# Editing a minibinder against a Sphingomonas TlpA protein

The target is a TlpA disulfide reductase family protein from Sphingomonas.

Target sequence: MQRRFTMMTLALAMLGLHAPATAGGPGLPQRMTLTGGQRMSLADLRGRVVVINYWASWCVPCRAEIPLLARYYRTHLSRGLVVIGISVDPGSNGTGQATASDIPYPQATWVDGPDIALSAVPMSYVIDRHGRVRYAKTTAFTARSLEAVLGPLLAER

Starting minibinder: MDEEDRRKMRRLLRILRRGGSDDGGFTREDVDEALELVRSLRPTSSEPGIFAQMYDYFEEARRRLER

Backbone model:
Amino acid sequence: MQRRFTMMTLALAMLGLHAPATAGGPGLPQRMTLTGGQRMSLADLRGRVVVINYWASWCVPCRAEIPLLARYYRTHLSRGLVVIGISVDPGSNGTGQATASDIPYPQATWVDGPDIALSAVPMSYVIDRHGRVRYAKTTAFTARSLEAVLGPLLAER
Amino acid sequence: MDEEDRRKMRRLLRILRRGGSDDGGFTREDVDEALELVRSLRPTSSEPGIFAQMYDYFEEARRRLER
Repeated sequence: MQRRFTMMTLALAMLGLHAPATAGGPGLPQRMTLTGGQRMSLADLRGRVVVINYWASWCVPCRAEIPLLARYYRTHLSRGLVVIGISVDPGSNGTGQATASDIPYPQATWVDGPDIALSAVPMSYVIDRHGRVRYAKTTAFTARSLEAVLGPLLAER
Repeated sequence: MDEEDRRKMRRLLRILRRGGSDDGGFTREDVDEALELVRSLRPTSSEPGIFAQMYDYFEEARRRLER
């Protein structure tokens, strides 16, 4: 399964930029439950620019990027920005308890998804207003990269 | 995941909360226990890369305490 690229020619479905048309690629949840019990899907978020941020309390780059995400979320909430954090701390997924009470954007306490496990944190997906994945990387955001990625997407209709 | 693994995960989370703000708050006993918990949980984890990252984190913490 290592050569996804080699199937581009005839089975064109796998080449459609795996990420572009739908939310639900490897490691990207399709449905989630937020702190407080609200259930939602990525389809419910059409029209919004969505950041899914996998993080852990012990992850130094995660702890560095979270304040940047928080500030950006507060500044751009009215423009349709949604940020959802997903902690991979032991026992947080499936236990219903989030440990990030100081983070201003929602946290998921449960997510569904494919069987493909995350290899590292931080991991972020950015989904545009039409549900297309425009960013999927294990690199921590900086203030500059946040603006470079999210600014144009927030300006899109 | 069985009940034993769930209990180990809760202990590991408790250790992380005790030390967690800036890496300098762990006791030697916490770090030693955390390393053993991570080692025990890693073979049965659906997220072995995450457990490897966590092991490196606690190994670094242990090295700092040995100074």

All structures and binding outcomes here are computed predictions, not measurements.

## 1. Position 49

Weaker or stronger: the binder with G to D at position 49?

Prediction: Weaker. Binder G49, in helix 3, only grazes target S119, and the mutant cannot be placed reliably on the target. Aspartate adds bulk and charge where there was no side chain, which may not suit this spot. The starting design remains the running best.

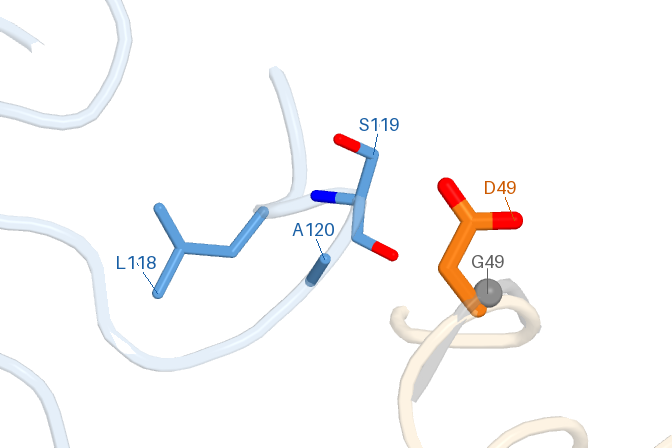
G to D at position 49, overlaid on the earlier pose near target L118, S119 and A120, with the old residue in gray, the new in orange and the target's in blue. Each close-up shows one of several predicted models, with close polar atoms joined by dashes; some don't hold up in repeat predictions, and the text doesn't count them.

## 2. Positions 23 and 53

With D to N at position 23 and Q to Y at position 53, does the mutant bind less or more avidly than the running best?

Prediction: Less avidly. Binder D23 lies in a loop with no lasting target contact, while Q53, in helix 3, rests against target W58 and A120 and hydrogen-bonds to the backbone of V121. The mutant's placement is uncertain. Losing glutamine's fit seems the likelier cause, though the edits are not tested separately. Neither is kept.

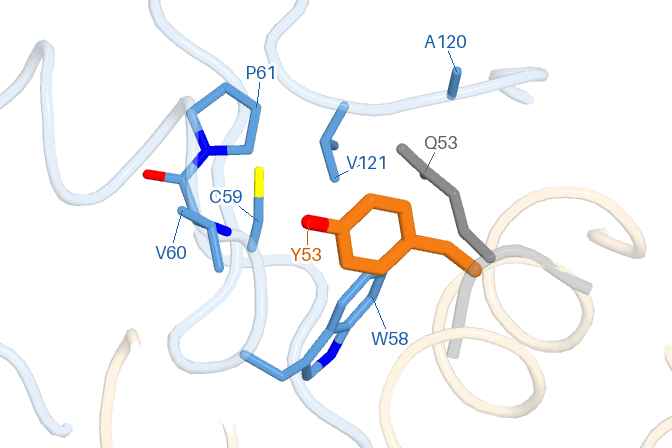
Q to Y at position 53, overlaid on the earlier pose near target W58, A120 and V121.

## 3. Positions 21, 50 and 57

Do S to M at position 21, I to V at position 50 and Y to M at position 57 favor binding or disfavor it?

Prediction: They disfavor it. Binder loop residue S21 has no regular partner. In helix 3, I50 nestles among target W58, V88, A120 and V121, and binder Y57 also leans on that tryptophan. No dependable pose emerges, but shrinking both side chains plausibly thins this hydrophobic cluster. All three edits are dropped.

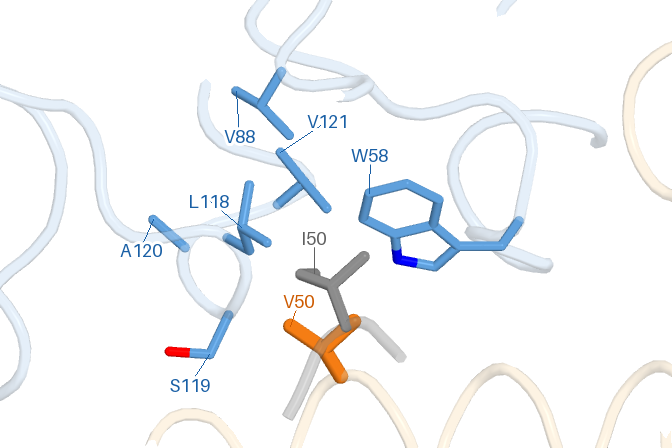
I to V at position 50, with target W58, V88, A120 and V121.

## 4. Position 50

Following I to Q at position 50, how does the binder compare with the running best?

Prediction: It binds worse. The edit puts a polar amide where isoleucine meets target W58, V88, A120 and V121. The mutant has no convincing pose, perhaps because burying an amide among nonpolar side chains costs hydrogen bonds to water. Isoleucine stays.

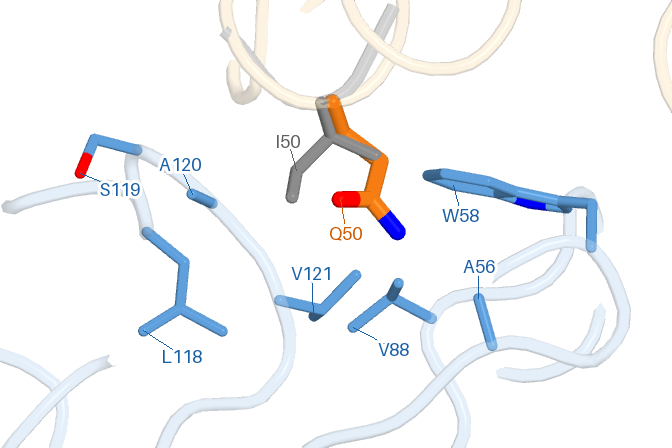
I to Q at position 50, overlaid on the earlier pose among target W58, V88, A120 and V121.

## 5. Position 57

Would you expect Y to D at position 57 to loosen the binder's hold?

Prediction: Yes, it loosens. Binder Y57 lays an aromatic side chain against target W58. Short, charged aspartate is probably a poor cover for that broad ring, although the mutant's pose is too uncertain to show it. Tyrosine stays.

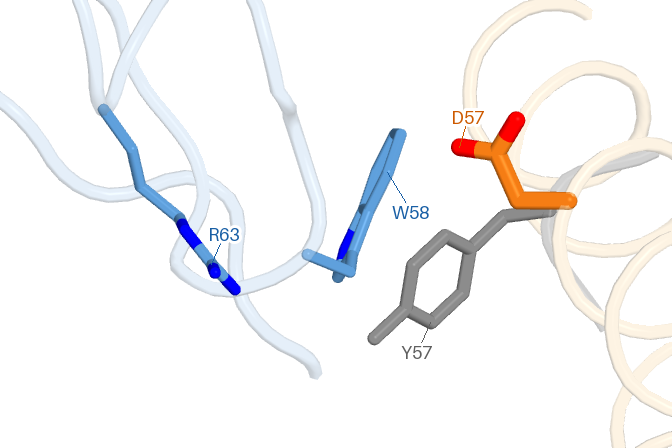
Y to D at position 57, overlaid on the earlier pose beside target W58 and R63.

## 6. Positions 16 and 46

What is the net effect of L to F at position 16 and S to I at position 46?

Prediction: A net loss in binding. Binder L16, in helix 1, touches target W58 and P90, while binder loop residue S46 just brushes target A117. Phenylalanine might crowd the leucine's site, but with two edits and no trustworthy pose, the cause is unresolved. Both are discarded.

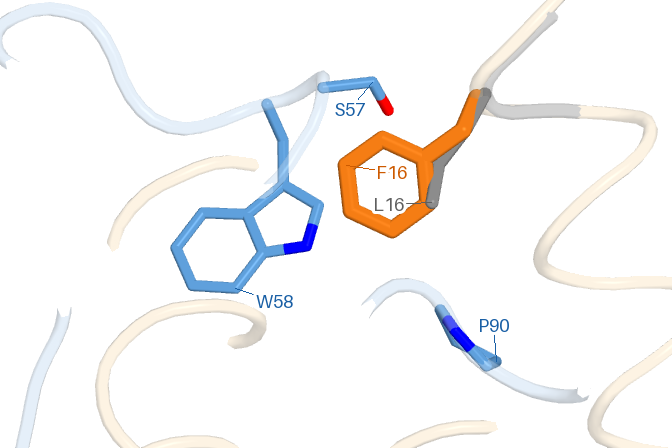
L to F at position 16, overlaid on the earlier pose near target S57, W58 and P90.

## 7. Positions 9 and 20

Weaker or stronger: the binder with M to A at position 9 and G to I at position 20?

Prediction: Stronger. Both edits lie in helix 1. Binder A9 keeps methionine's contact with target P90. Where binder G20 only skimmed target S57 and R63, isoleucine settles against target S57 and W58. The pose shifts, so binder L13 reaches target S92 and binder L16 leaves target P90.

Extra nonpolar surface against the tryptophan is an appealing explanation, though the smaller alanine may also contribute. Both edits enter the running best.

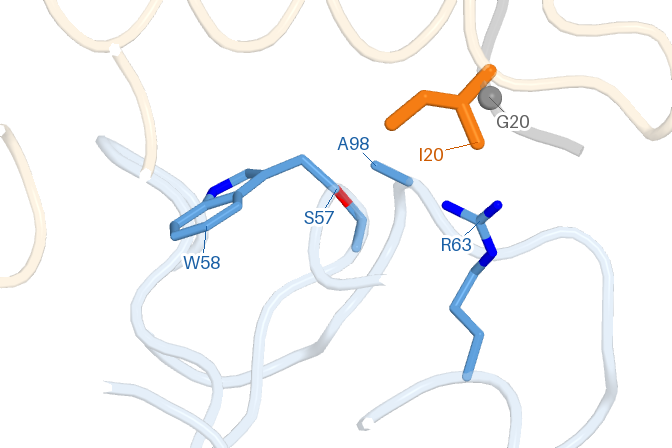
G to I at position 20, with target S57, W58 and R63.

## 8. Positions 13, 16 and 53

With L to I at position 13, L to V at position 16 and Q to E at position 53, does the mutant bind less or more avidly?

Prediction: Far less avidly. In helix 1, binder L13 meets target D89 and S92, and binder L16 meets target W58. Their replacements branch close to the backbone and generally suit helices less well. Glutamate, meanwhile, puts a charge where binder Q53 bonds to the target's V121 backbone. Any of these could matter, and the mutant cannot be positioned with confidence. None is kept.

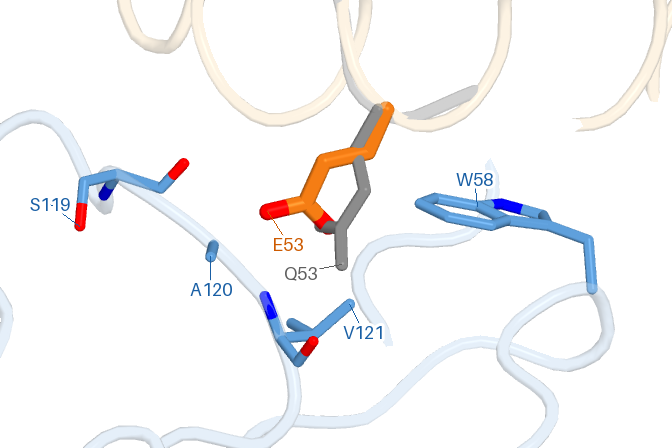
Q to E at position 53, overlaid on the earlier pose near target W58, A120 and V121.

## 9. Positions 13, 46 and 47

Do L to Q at position 13, S to R at position 46 and E to Y at position 47 favor binding or disfavor it?

Prediction: They favor it. The pose shifts, and two loop positions that hardly reached the target now engage it. Binder R46 hydrogen-bonds to the backbone of target V111, D112 and G113, rests on V111, and pairs its own backbone with that of target I116. Binder Y47 lies against target Y54, V88 and I116. Binder Q13 trades leucine's contacts for a hydrogen bond to the target's P90 backbone.

Arginine's reach and hydrogen-bond donors plausibly suit an exposed backbone, and tyrosine's ring a nonpolar patch. The three edits share the credit and are carried forward.

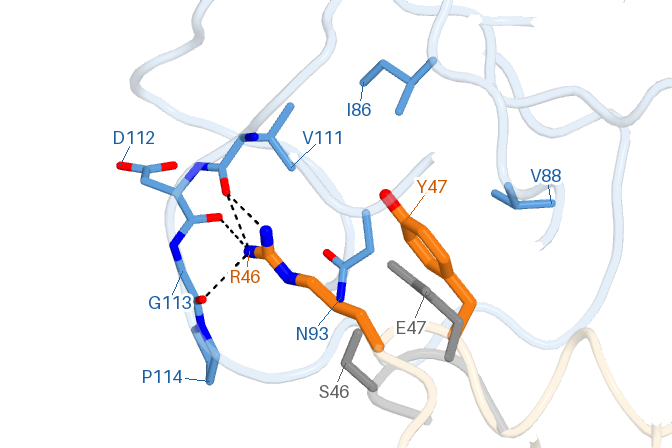
S to R at position 46 and E to Y at position 47, with the old binder overlaid on the new pose near target V88, V111, D112 and G113.

## 10. Positions 12 and 53

Following L to E at position 12 and Q to E at position 53, how does the binder compare with the running best?

Prediction: It binds far worse. Binder L12, in helix 1, covers target P90, and binder Q53 sits against target W58 and A120 while bonding to V121. No reliable pose is found, but both edits probably push charge into sheltered places. Glutamate at position 53 again accompanies a large predicted loss, again with another edit present. Both are rejected.

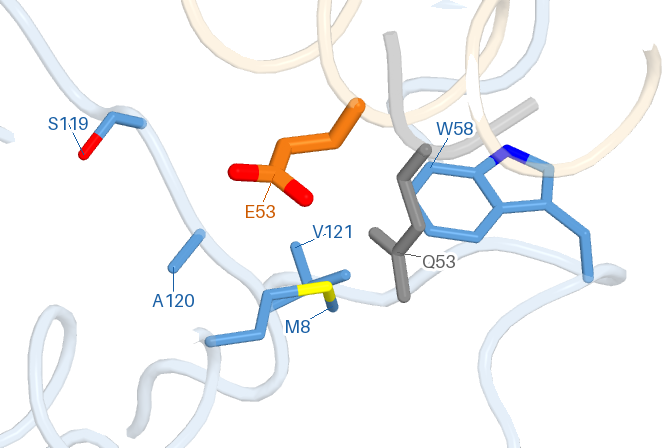
Q to E at position 53, with target W58, S119, A120 and V121.

## 11. Positions 16, 50 and 57

Would you expect L to P at position 16, I to M at position 50 and Y to A at position 57 to loosen the hold?

Prediction: Yes, greatly. Binder positions 16 and 57 both let go of target W58, and binder R46 loses its bond to target D112. Proline may also disrupt helix 1. Binder M50 keeps isoleucine's partners and adds target S119 and V121, and binder F58 reaches target W58, but these gains apparently cannot compensate. The running best stands.

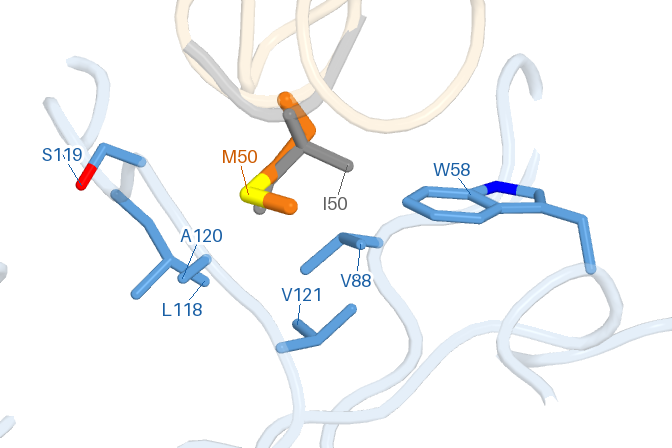
I to M at position 50, with target W58, V88 and L118 through V121.

## 12. Position 17

What is the net effect of R to D at position 17?

Prediction: A net gain in binding. Binder R17, in helix 1, has no persistent partner, and aspartate only grazes target Q97. Elsewhere, binder L16, P48 and I50 gain contact with target P90, I116 and V121, respectively. Binder Q13 loses its bond to target P90, and binder Y47 leaves target Y54.

Direct contacts do not explain the gain, so the charge reversal may act indirectly. The edit joins the running best.

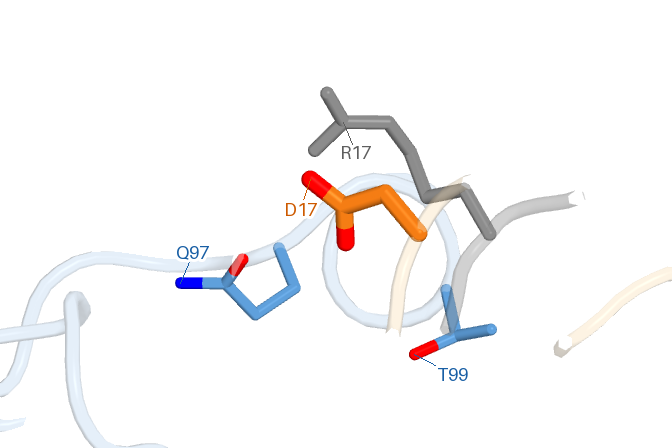
R to D at position 17, with target Q97 and T99.

## 13. Position 47

Weaker or stronger: the binder with Y to R at position 47?

Prediction: Neither. In the running best, Y47 touches target V88 and L118 and shares a backbone hydrogen bond with target D115. Arginine retains only V88, while binder R46 loses its bond to target V111 and binder P48 leaves target I116. These losses do not explain the roughly level outcome, though arginine's long carbon stem may partly replace the ring. Tyrosine stays.

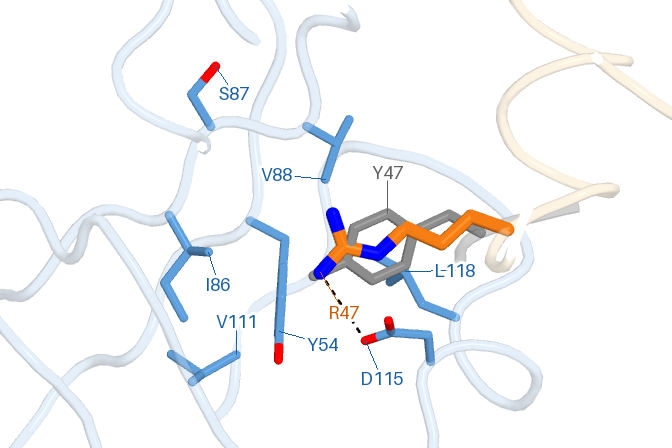
Y to R at position 47, with target V88, D115 and L118.

## 14. Positions 46 and 57

With R to Q at position 46 and Y to I at position 57, does the mutant bind less or more avidly?

Prediction: Less avidly. Binder Q46 bonds to the target backbone at V111, G113 and I116, but lacks arginine's bond to D112 and salt bridge with D115. Binder I57 still touches target W58. Binder Q13 and Y47 gain contacts, while P48 and I50 lose some. The missing charge, the missing ring or both could be responsible. Neither edit is kept.

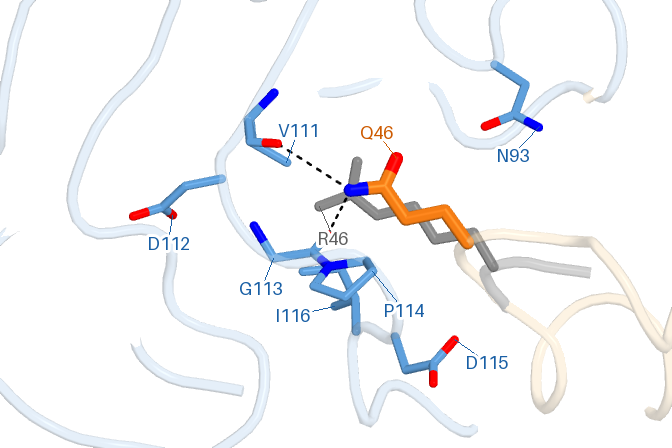
R to Q at position 46, with target V111 through I116.

## 15. Positions 46 and 47

Do R to L at position 46 and Y to E at position 47 favor binding or disfavor it?

Prediction: They strongly disfavor it. The binder loop nearly disengages: L46 only brushes target P114, and binder E47 scarcely reaches target I116 and L118. Binder P48 and I50 also lose target I116 and V88, respectively. Leucine's side chain cannot make arginine's hydrogen bonds or salt bridge, and glutamate probably fits poorly on a nonpolar patch near target D115. Both edits are dropped.

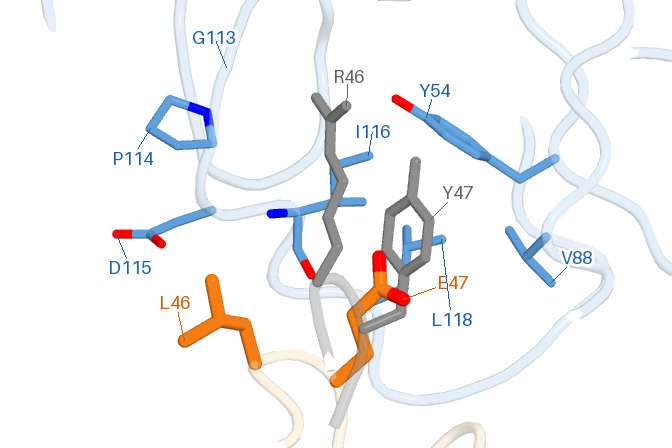
R to L at position 46 and Y to E at position 47, with target V88, P114, D115, I116 and L118.

## 16. Positions 10 and 51

Following R to E at position 10 and F to Y at position 51, how does the binder compare with the running best?

Prediction: It binds better. Binder R10, in helix 1, has no stable contact, whereas glutamate rests on target G91 and hydrogen-bonds to both the backbone and side chain of target S92. In helix 3, position 51 only skims target P90 with either ring. Binder P48 and M54 lose target I116 and P90, respectively.

The new hydrogen bonds are the likelier source of the gain, though the glutamate is not tested alone. Both edits are carried forward.

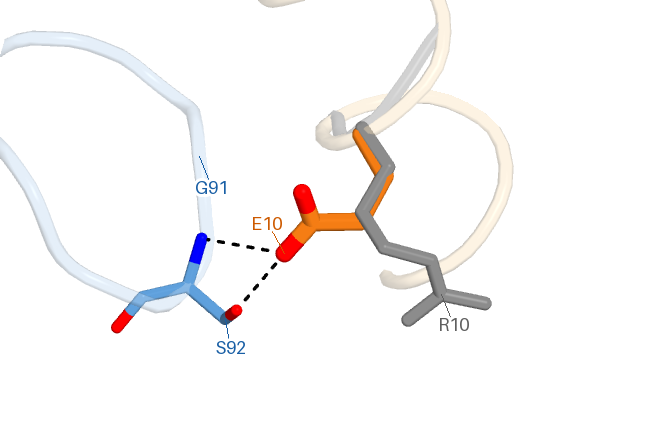
R to E at position 10, with target G91 and S92.

## 17. Positions 9 and 53

Would you expect A to V at position 9 and Q to M at position 53 to loosen the hold?

Prediction: Yes, by a lot. Binder V9 still meets target P90, and binder M53 lies against target W58, A120 and V121, but the hydrogen bond to V121 is gone. Binder I50 and M54 gain contacts, while Q13 leaves target P90. Nonpolar contact may be no substitute for that bond, though valine's bulk could also hurt. Neither edit is kept.

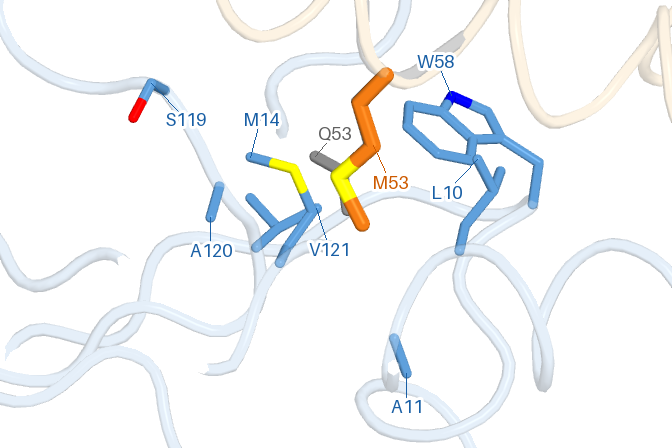
Q to M at position 53, with the old binder overlaid on the new pose near target W58, A120 and V121.

## 18. Positions 9 and 54

What is the net effect of A to Y at position 9 and M to Y at position 54?

Prediction: A large net loss in binding. Binder Y9 stays on target P90. In helix 3, binder Y54 keeps methionine's contact with target W58, reaches P90, and hydrogen-bonds to W58 and the V88 backbone. The added contacts do not account for the loss, although two large rings near target P90 may strain the fit. The running best is unchanged.

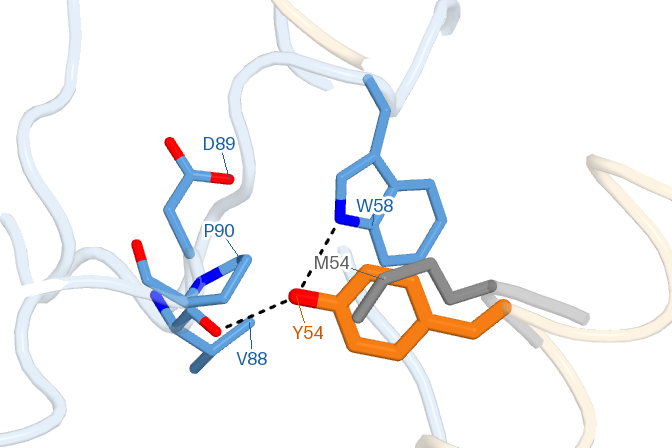
M to Y at position 54, with target W58, V88, D89 and P90.

## What this target wants from a binder

The best design overall is mutant 16, predicted to bind far better than the start, with a confidently modeled interface. Its new residues are A9, E10, Q13, D17, I20, R46, Y47 and Y51.

Final sequence: MDEEDRRKAERLQRILDRGISDDGGFTREDVDEALELVRSLRPTSRYPGIYAQMYDYFEEARRRLER

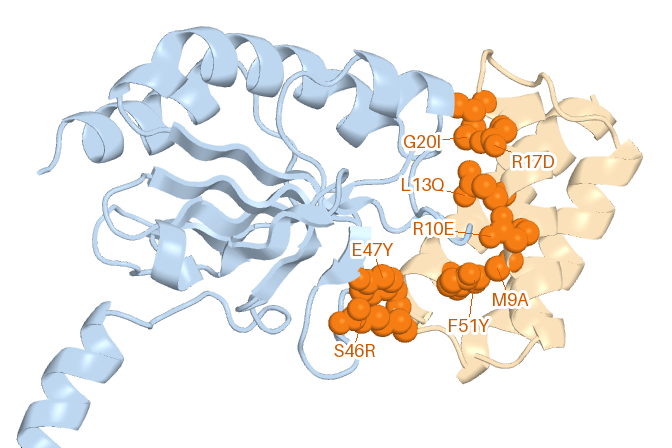
The final complex, with the target in pale blue, the binder in pale orange and side chains that differ from the start as orange spheres.

The predictions favor a largely nonpolar collar around target W58, formed by binder L16, I20, I50, M54 and Y57. Binder I50 also reaches target V88, L118, A120 and V121. Beside it, they favor neutral glutamine at position 53, bonded to the target's V121 backbone. Every mutant replacing it fares worse, though each carries other edits.

Two target loops extend the interface. Along P90 to S92, the favored binder offers small A9, nonpolar L12, and hydrogen-bonding E10 and Q13. Along target V111 to L118, it offers long, positive R46 to the backbone and Y47 to the nonpolar side chains, with arginine doing about as well at position 47. Aspartate is also favored over arginine at position 17, for unclear reasons.

The predictions argue against aspartate at position 49 or 57 and a polar amide at position 50. Less directly, the combined edits warn against negative charge at positions 12, 47 and 53, proline in helix 1, removing R46, and placing large rings at both positions 9 and 54.